Client: The target is a bacterial DNA-binding helix-turn-helix domain-containing protein, with this sequence: MQLRDQLERLIEDLVARGVRYEEALGEFEKRFIAHVLTRAGGNLGKAAELLGMHRNTLSRKIAEHRLRRP

The starting design is an antibody Fv: VH: EVQLVESGGGLVQPGGSLRLSCAASGFTISDFFIHWVRQAPGKGLEWVASIWSSVDVPSYADSVKGRFTISADTSKNTAYLQMNSLRAEDTAVYYCARSELSDGPGGTFFDYWGQGTLVTVSS VL: DIQMTQSPSSLSASVGDRVTITCRASQSISSYLAWYQQKPGKAPKLLIYSASSLQSGVPSRFSGSRSGTDFTLTISSLQPEDFATYYCQQNYEVPFTFGQGTKVEIK

The predicted pose of the binder on its target:
Amino acid sequence: MQLRDQLERLIEDLVARGVRYEEALGEFEKRFIAHVLTRAGGNLGKAAELLGMHRNTLSRKIAEHRLRRP
Amino acid sequence: EVQLVESGGGLVQPGGSLRLSCAASGFTISDFFIHWVRQAPGKGLEWVASIWSSVDVPSYADSVKGRFTISADTSKNTAYLQMNSLRAEDTAVYYCARSELSDGPGGTFFDYWGQGTLVTVSS
Amino acid sequence: DIQMTQSPSSLSASVGDRVTITCRASQSISSYLAWYQQKPGKAPKLLIYSASSLQSGVPSRFSGSRSGTDFTLTISSLQPEDFATYYCQQNYEVPFTFGQGTKVEIK
Repeated sequence: MQLRDQLERLIEDLVARGVRYEEALGEFEKRFIAHVLTRAGGNLGKAAELLGMHRNTLSRKIAEHRLRRP
Repeated sequence: EVQLVESGGGLVQPGGSLRLSCAASGFTISDFFIHWVRQAPGKGLEWVASIWSSVDVPSYADSVKGRFTISADTSKNTAYLQMNSLRAEDTAVYYCARSELSDGPGGTFFDYWGQGTLVTVSS
Repeated sequence: DIQMTQSPSSLSASVGDRVTITCRASQSISSYLAWYQQKPGKAPKLLIYSASSLQSGVPSRFSGSRSGTDFTLTISSLQPEDFATYYCQQNYEVPFTFGQGTKVEIK
């Protein structure tokens, strides 16, 4: 099954269940960041590079998603 | 005092299943990565699996993918390793260890380890 | 996967000797390297993180250094409690890999 088909099925399910748009985007971003950080051994600099964002941006998103205790 | 205690090891036949537990005290596992590292008798260390406990994001060594499942129950402050389809080459002492997110240039490190639990896979 | 080649596999030394163990990564891992000590029947213990930083509670006779992809653990004056097996580990990326170990024995 191609990634496009998998994504389409996910979106259909989210819409059918009435998941709010911002909640869906927030959870996706949180999970994507978490997976990249795990593959990068928890290193923020490497994870930021893999995500294509600045380290400061990644740190802010980590705090927003409560992926690390303040 | 930070402590990790493994349990659930034992003797099991090939193809069998076993679940290991890693009970944490002195810290909250949701703030850390939890790792399983194994050591076959007389051999070196081999990383098996990791989980970022707060978000339940696992990773696995190729040798165990599809057979082992790492999980965490933050309400019990405990991580688990479910081992299915066990093989003789899975025989090892299994350690759990922790690491934290790092802003530093050297990445993360396994600063505390449990005592290990022995898994023997034999006919 | 990143391979860690550790040398020597074993060595014999006397109390007071300076001991050097090396570990080579198959690609750049920056300073994402740790050194562990393991005594028989015990769990590994973290000695050095970030290639050269000494873990709290570890004696200052232990030190780590990096030159490119070559990493060195040095024990400046070997003590009786230092007879153990030593492992390097890269924590640059999954899968996290260990060197094969160096056993340090009494001469």

How does it sit?

Consultant: Mostly through VH, with residues numbered sequentially along each chain. CDR-H2 lies against the target helix carrying A34, L37 and T38, CDR-H3 follows the target's G41 to N43 loop, and CDR-H1 reaches its C-terminal tail. VL adds contacts around target N43 and K46. All structures and binding effects here are predictions, as none of these antibodies has been made or assayed.

Client: The first step combines VH V55Y, S102M and P105L. V55 touches target A34 and L67 and has a backbone hydrogen bond to R31, S102 pairs its backbone with target G42 and L44, and P105 grazes N43. What happens?

Consultant: The modelled interface deteriorates, and the antibody has no reliable placement. The larger side chains may crowd the site, but no single replacement can be blamed.

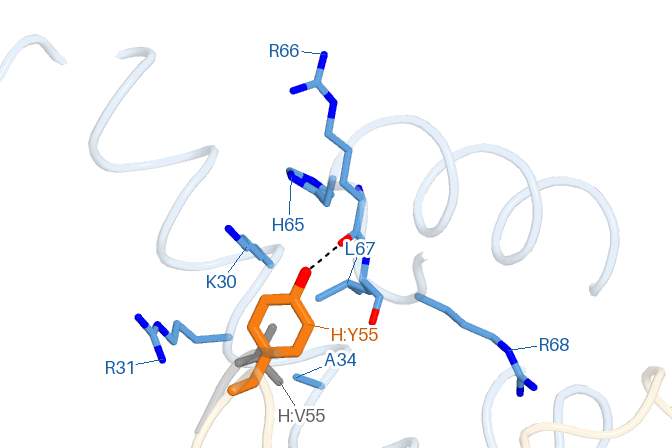
VH V55Y near target R31, A34 and L67, with the old side chain gray, the new one orange and target residues blue. Each close-up shows one of several predicted models, with close polar atoms joined by dashes; the text goes by what most predictions agree on, which may be fewer bonds.

Client: What about VH D31V? This CDR-H1 aspartate forms a salt bridge with target R69.

Consultant: Predicted affinity rises, and it becomes the running best. Valine lies against target L67, R68 and R69, while VH E100 takes over the salt bridge. VH F32 also reaches R69, as does the like-charged VH R98. VH V55 lets go of target L67, and VL V94 of R39. Broader nonpolar contact with the tail probably outweighs those costs.

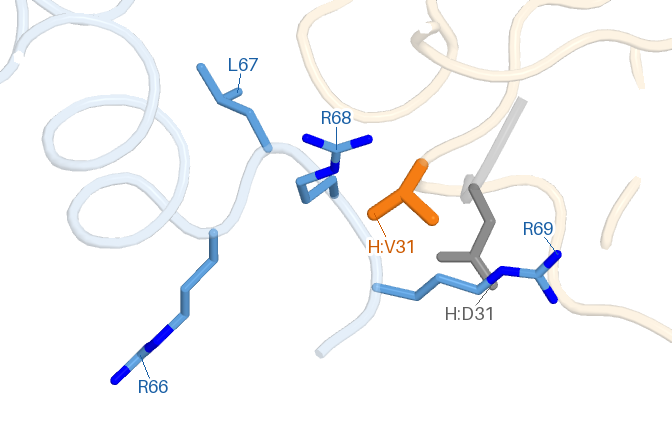
VH D31V beside target L67, R68 and R69.

Client: Next is VH V57I in CDR-H2, where valine now rests on target H35 and T38.

Consultant: A predicted gain, carried forward with D31V. Isoleucine keeps those contacts and reaches target A34 as well. Its extra carbon likely covers more of the helix face.

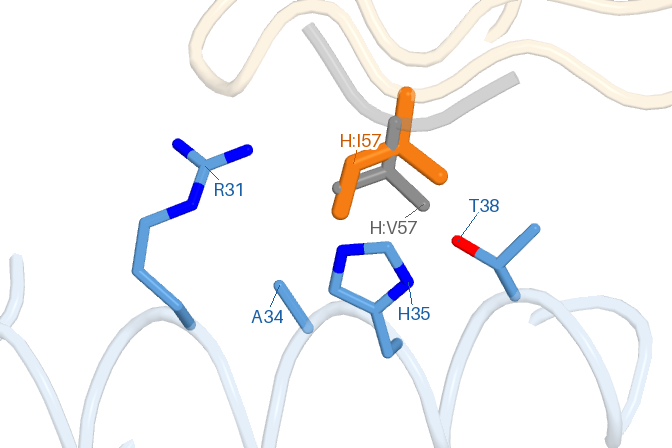
VH V57I with target A34, H35 and T38.

Client: And VH W52F, in the same loop? The tryptophan sits on target A34, L37 and L67.

Consultant: The modelled interface improves, so F52 joins the running best. Phenylalanine covers the same hydrophobic patch, and VH F33 regains contact with target T38. The smaller ring may let its neighbors settle closer.

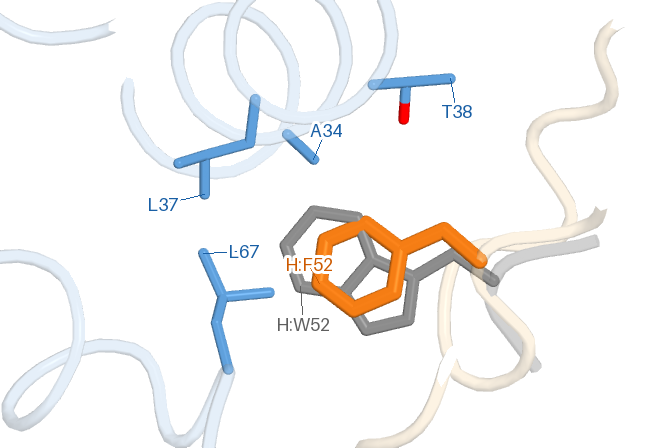
VH W52F with target A34, L37, T38 and L67.

Client: In CDR-L1, VL Y32 leans on target N43. What does Y32T do?

Consultant: Predicted affinity is about level, and tyrosine stays. Threonine hardly reaches N43, which suggests that the ring's contact contributes little.

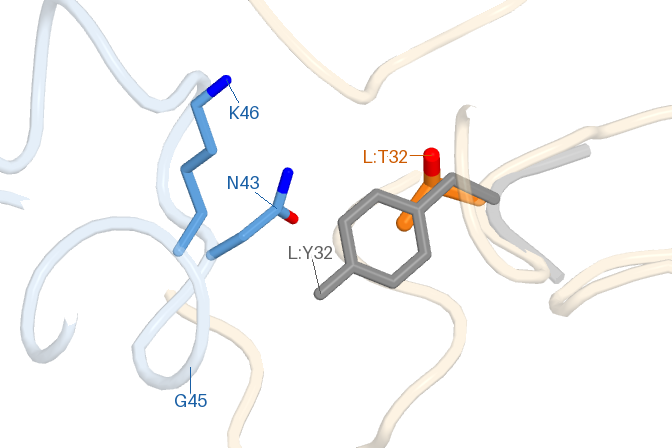
VL Y32T near target N43 and K46.

Client: VH T108, in CDR-H3, hydrogen bonds to the target's G41 backbone, touches G42 and has a backbone hydrogen bond to N43. How does T108P fare?

Consultant: There is no clear predicted change, so the running best stands. Proline gives up the hydrogen bonds and simply rests on G41. Its rigidity may compensate by holding the loop in shape.

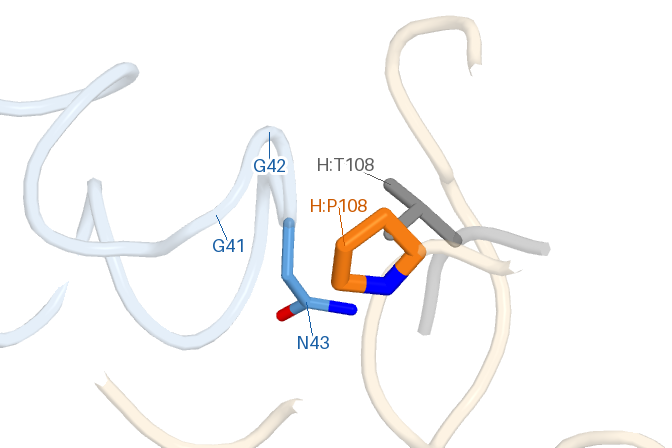
VH T108P beside target G41, G42 and N43.

Client: Then VH P58L, at a CDR-H2 proline that only brushes target T38?

Consultant: A large predicted loss, and it is dropped. No dependable binding arrangement emerges. So faint a contact cannot explain that; proline may instead maintain the backbone shape that positions CDR-H2.

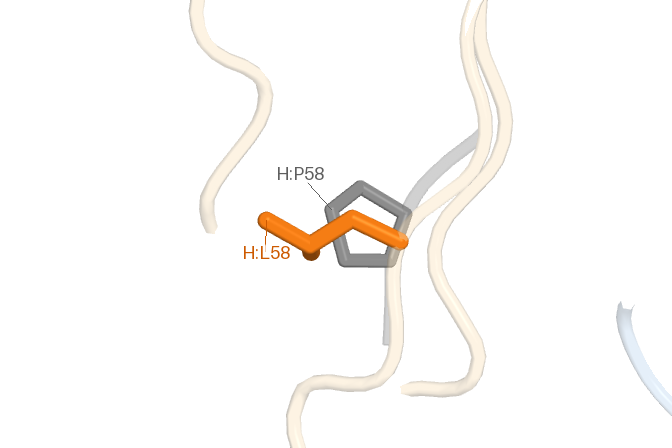
VH P58L, with no target residue close enough to be drawn.

Client: VH D103, in CDR-H3, has a salt bridge to target R68 and a backbone hydrogen bond to R55. What comes of D103I?

Consultant: It is predicted to destabilize the complex greatly, so aspartate remains. Isoleucine keeps the R55 bond and touches R68, but cannot pair with its charge. VH L101 also loses its L44 contact and its hydrogen bond to R68, although VL Y92 gains one to target N43. The salt bridge probably helps secure this whole stretch.

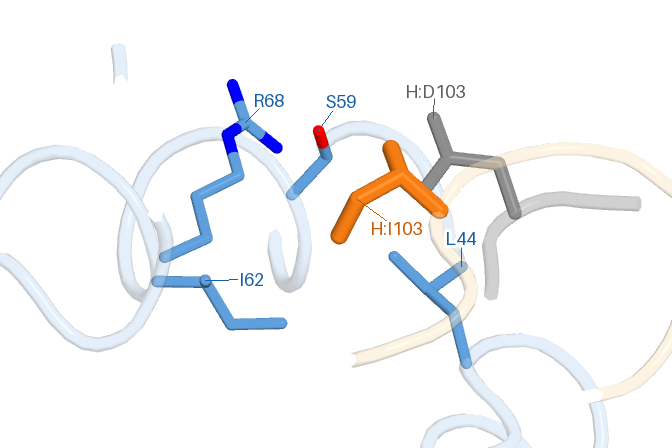
VH D103I among target L44, S59, I62 and R68.

Client: Its neighbor VH S102 binds target G42 and L44 backbone to backbone. What about S102G?

Consultant: Predicted affinity falls, and serine is kept. Glycine makes the same hydrogen bonds, so the contacts offer no explanation. A more flexible loop might cost more to order on binding.

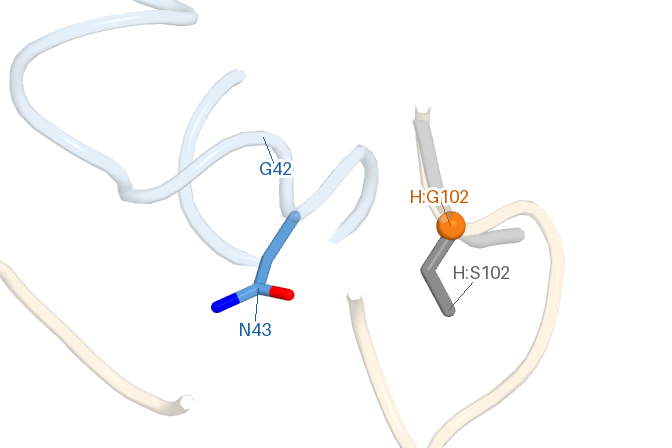
VH S102G beside target G42 and N43.

Client: The next step joins VH S102E, VH D103N and VL E93R. S102 has that backbone pairing, D103 holds target R55 and R68, and E93 forms a salt bridge with target K46.

Consultant: The modelled interface deteriorates sharply, and none is retained. E102 still bonds to target G42 and L44 and adds contacts with N43 and R68. However, N103 merely touches R68, and R93 puts positive charge near K46. VH L101 also slips from target L44 and I62 toward L67. Losing the salt bridges is a plausible cause, though the replacements cannot be judged separately.

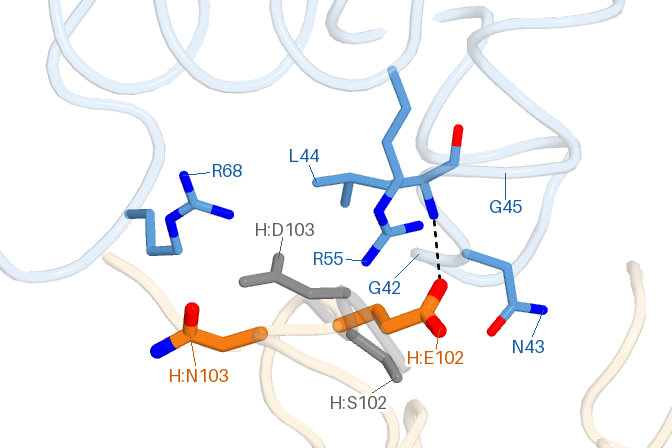
VH S102E and D103N with target G42, N43, L44, R55 and R68.

Client: VL F96, in CDR-L3, lies against target G41. What follows from F96I?

Consultant: The predicted effect is roughly neutral, and the running best is unchanged. Isoleucine makes no lasting contact with the target, so the ring's contact seems dispensable.

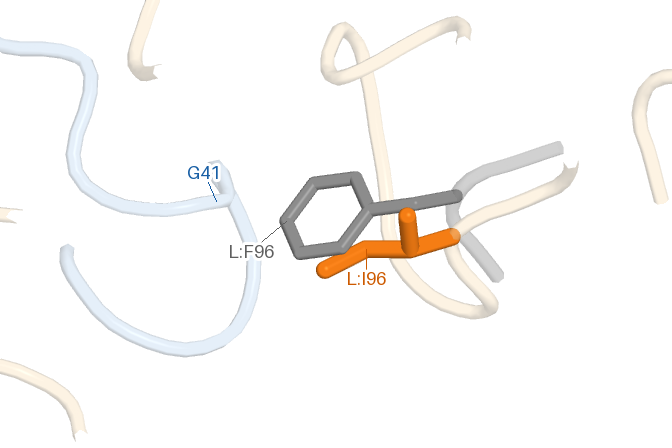
VL F96I near target G41.

Client: And VL F96H, at that same contact with G41?

Consultant: Predicted affinity again holds about steady, and phenylalanine stays. Histidine only skims G41. Together, these variants suggest a tolerant position at the rim.

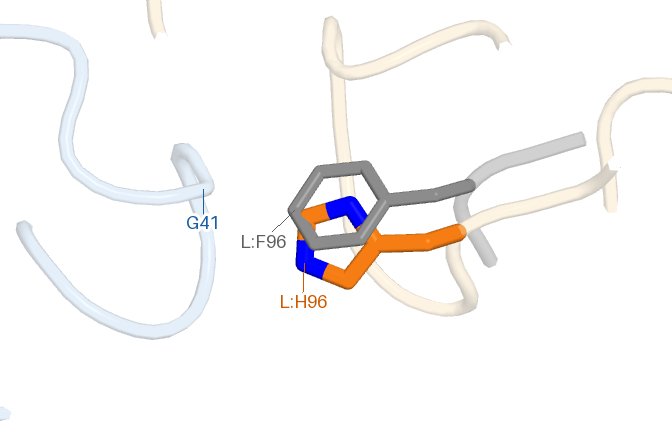
VL F96H near target G41.

Client: Now VH L101G in CDR-H3. The leucine contacts target L37, G42, L44, I62 and R68, and its backbone hydrogen bonds to R68.

Consultant: Predicted affinity falls steeply, so leucine stays. Glycine makes only glancing contact with target L37, G42 and L67. VH S102 shifts onto L37 and I62 and loses its backbone pairing, while VH D103 pairs with G42 instead. Leucine appears both to fill a hydrophobic pocket and to keep the loop in register.

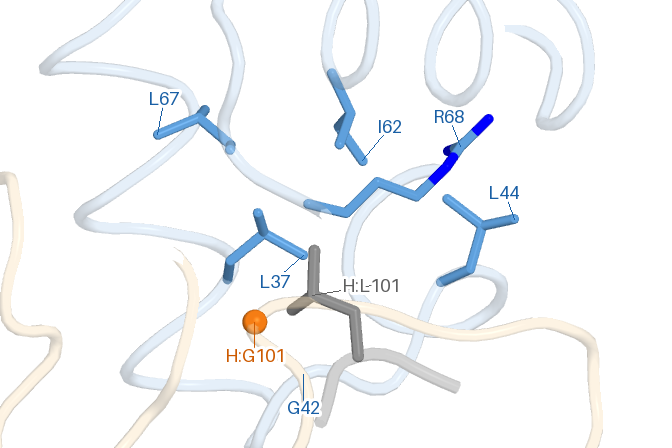
VH L101G among target L37, G42, L44, I62 and R68.

Client: What about VH T108N? Threonine still has its hydrogen bonds to target G41 and N43 and its contact with G42.

Consultant: That brings a predicted loss and is set aside. Asparagine bonds to the G41 backbone and touches G41 and G42, but lacks the N43 bond. Proline lacks it too without penalty, so that alone is no explanation. Perhaps asparagine constrains the loop less than either threonine or proline.

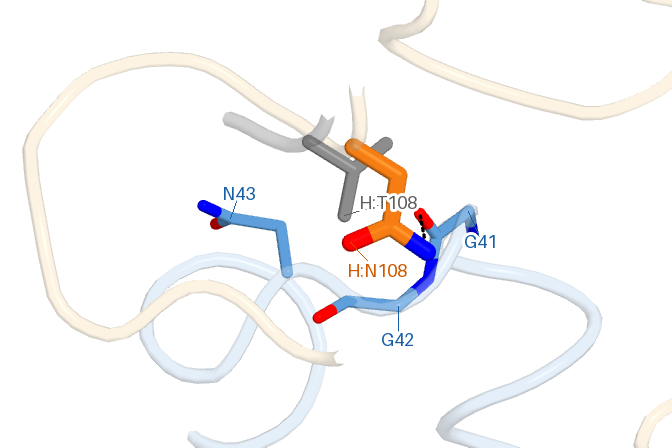
VH T108N beside target G41, G42 and N43.

Client: VH F33, in CDR-H1, covers target T38 and G42. How does F33Y turn out?

Consultant: It is predicted to destabilize the complex, and F33 remains. Tyrosine keeps those contacts and hydrogen bonds to the side chain and backbone of T38, but VH F52 loses target L37. The new bonds may not repay the cost of stripping water from the hydroxyl and disturbing nearby packing.

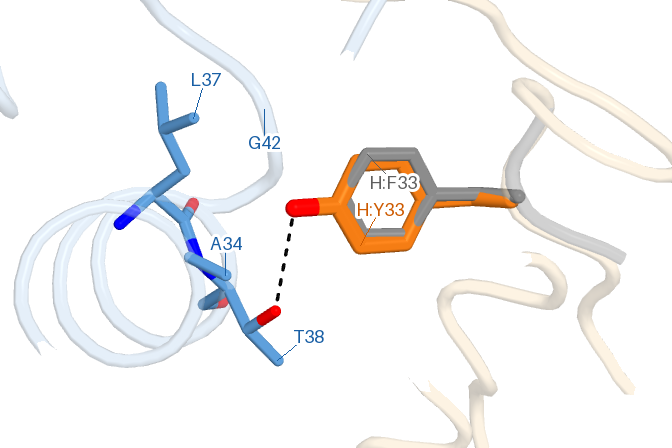
VH F33Y with target A34, L37, T38 and G42.

Client: What of VH V31M, where valine touches target L67, R68 and R69?

Consultant: The modelled interface deteriorates, so valine is retained. Methionine keeps R68 and R69 but misses L67, and VH R98 is no longer near R69. A compact nonpolar side chain seems to fit the tail better than a long flexible one or the original aspartate.

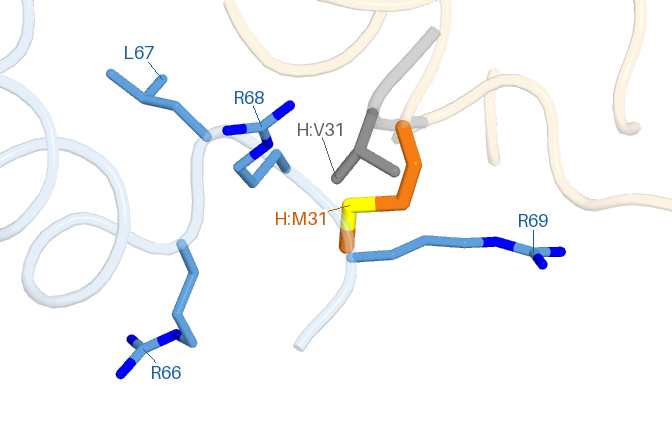
VH V31M beside target L67, R68 and R69.

Client: Another step combines VH S54D, D56E and T108P. In CDR-H2, S54 grazes target L67 and D56 has no stable contact, while T108 holds the target's G41 to N43 loop.

Consultant: This is a predicted gain, and the set becomes the running best. Neither D54 nor E56 contacts the target consistently. P108 rests on G41, and VL F96 loses its contact there. The contacts do not account for the gain. T108P alone is neutral, so the CDR-H2 replacements probably matter, alone or together with it. Added negative charge may attract this arginine-rich surface from a distance.

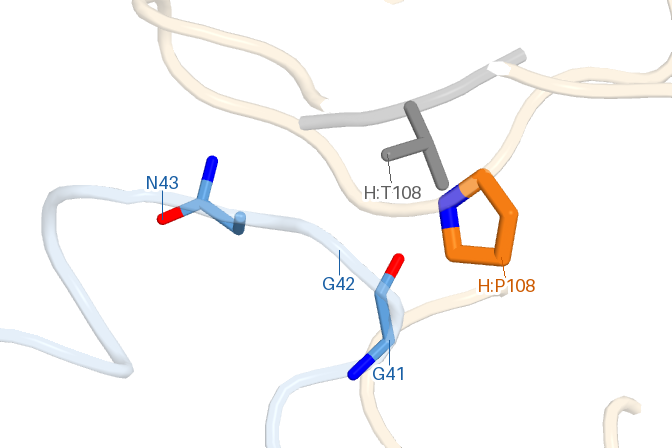
VH T108P, one of this step's replacements, with target G41, G42 and N43.

Client: Which design is best overall?

Consultant: That one, carrying VH D31V, W52F, S54D, D56E, V57I and T108P, with VL unchanged. Its interface is modelled with confidence, and its predicted affinity is far above the starting design's. Its sequence is: VH: EVQLVESGGGLVQPGGSLRLSCAASGFTISVFFIHWVRQAPGKGLEWVASIFSDVEIPSYADSVKGRFTISADTSKNTAYLQMNSLRAEDTAVYYCARSELSDGPGGPFFDYWGQGTLVTVSS VL: DIQMTQSPSSLSASVGDRVTITCRASQSISSYLAWYQQKPGKAPKLLIYSASSLQSGVPSRFSGSRSGTDFTLTISSLQPEDFATYYCQQNYEVPFTFGQGTKVEIK

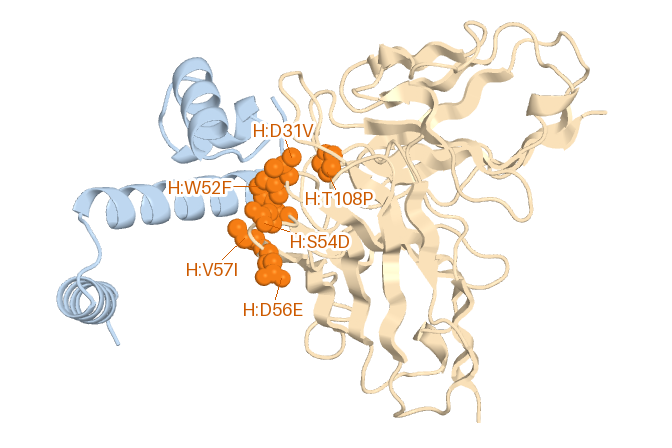
The final complex, with the target pale blue, the binder pale orange and side chains that differ from the start as orange spheres.

Client: So what does this target want from a binder?

Consultant: The predictions favor a CDR-H3 anchored by leucine at VH 101 in the pocket of target L37, L44 and I62, serine at VH 102 pairing backbones with target G42 and L44, and aspartate at VH 103 meeting target R68. Around that, they favor well-sized nonpolar side chains: VH V31 on the tail, and VH F33, F52 and I57 on the helix. Acidic partners suit the target's basic residues, as with VH E100 at R69 and VL E93 at K46, though neither is examined alone. VH 108 accepts threonine or proline, with proline favored as part of the set including D54 and E56. VL 32 and 96 appear tolerant.

The predictions argue against glycine at VH 101 or 102, removing the charge at VH 103, and exchanging VH P58 for leucine. They also disfavor methionine at VH 31, tyrosine at VH 33 and asparagine at VH 108. On this surface, a close fit seems to count for more than extra size or an added hydrogen bond.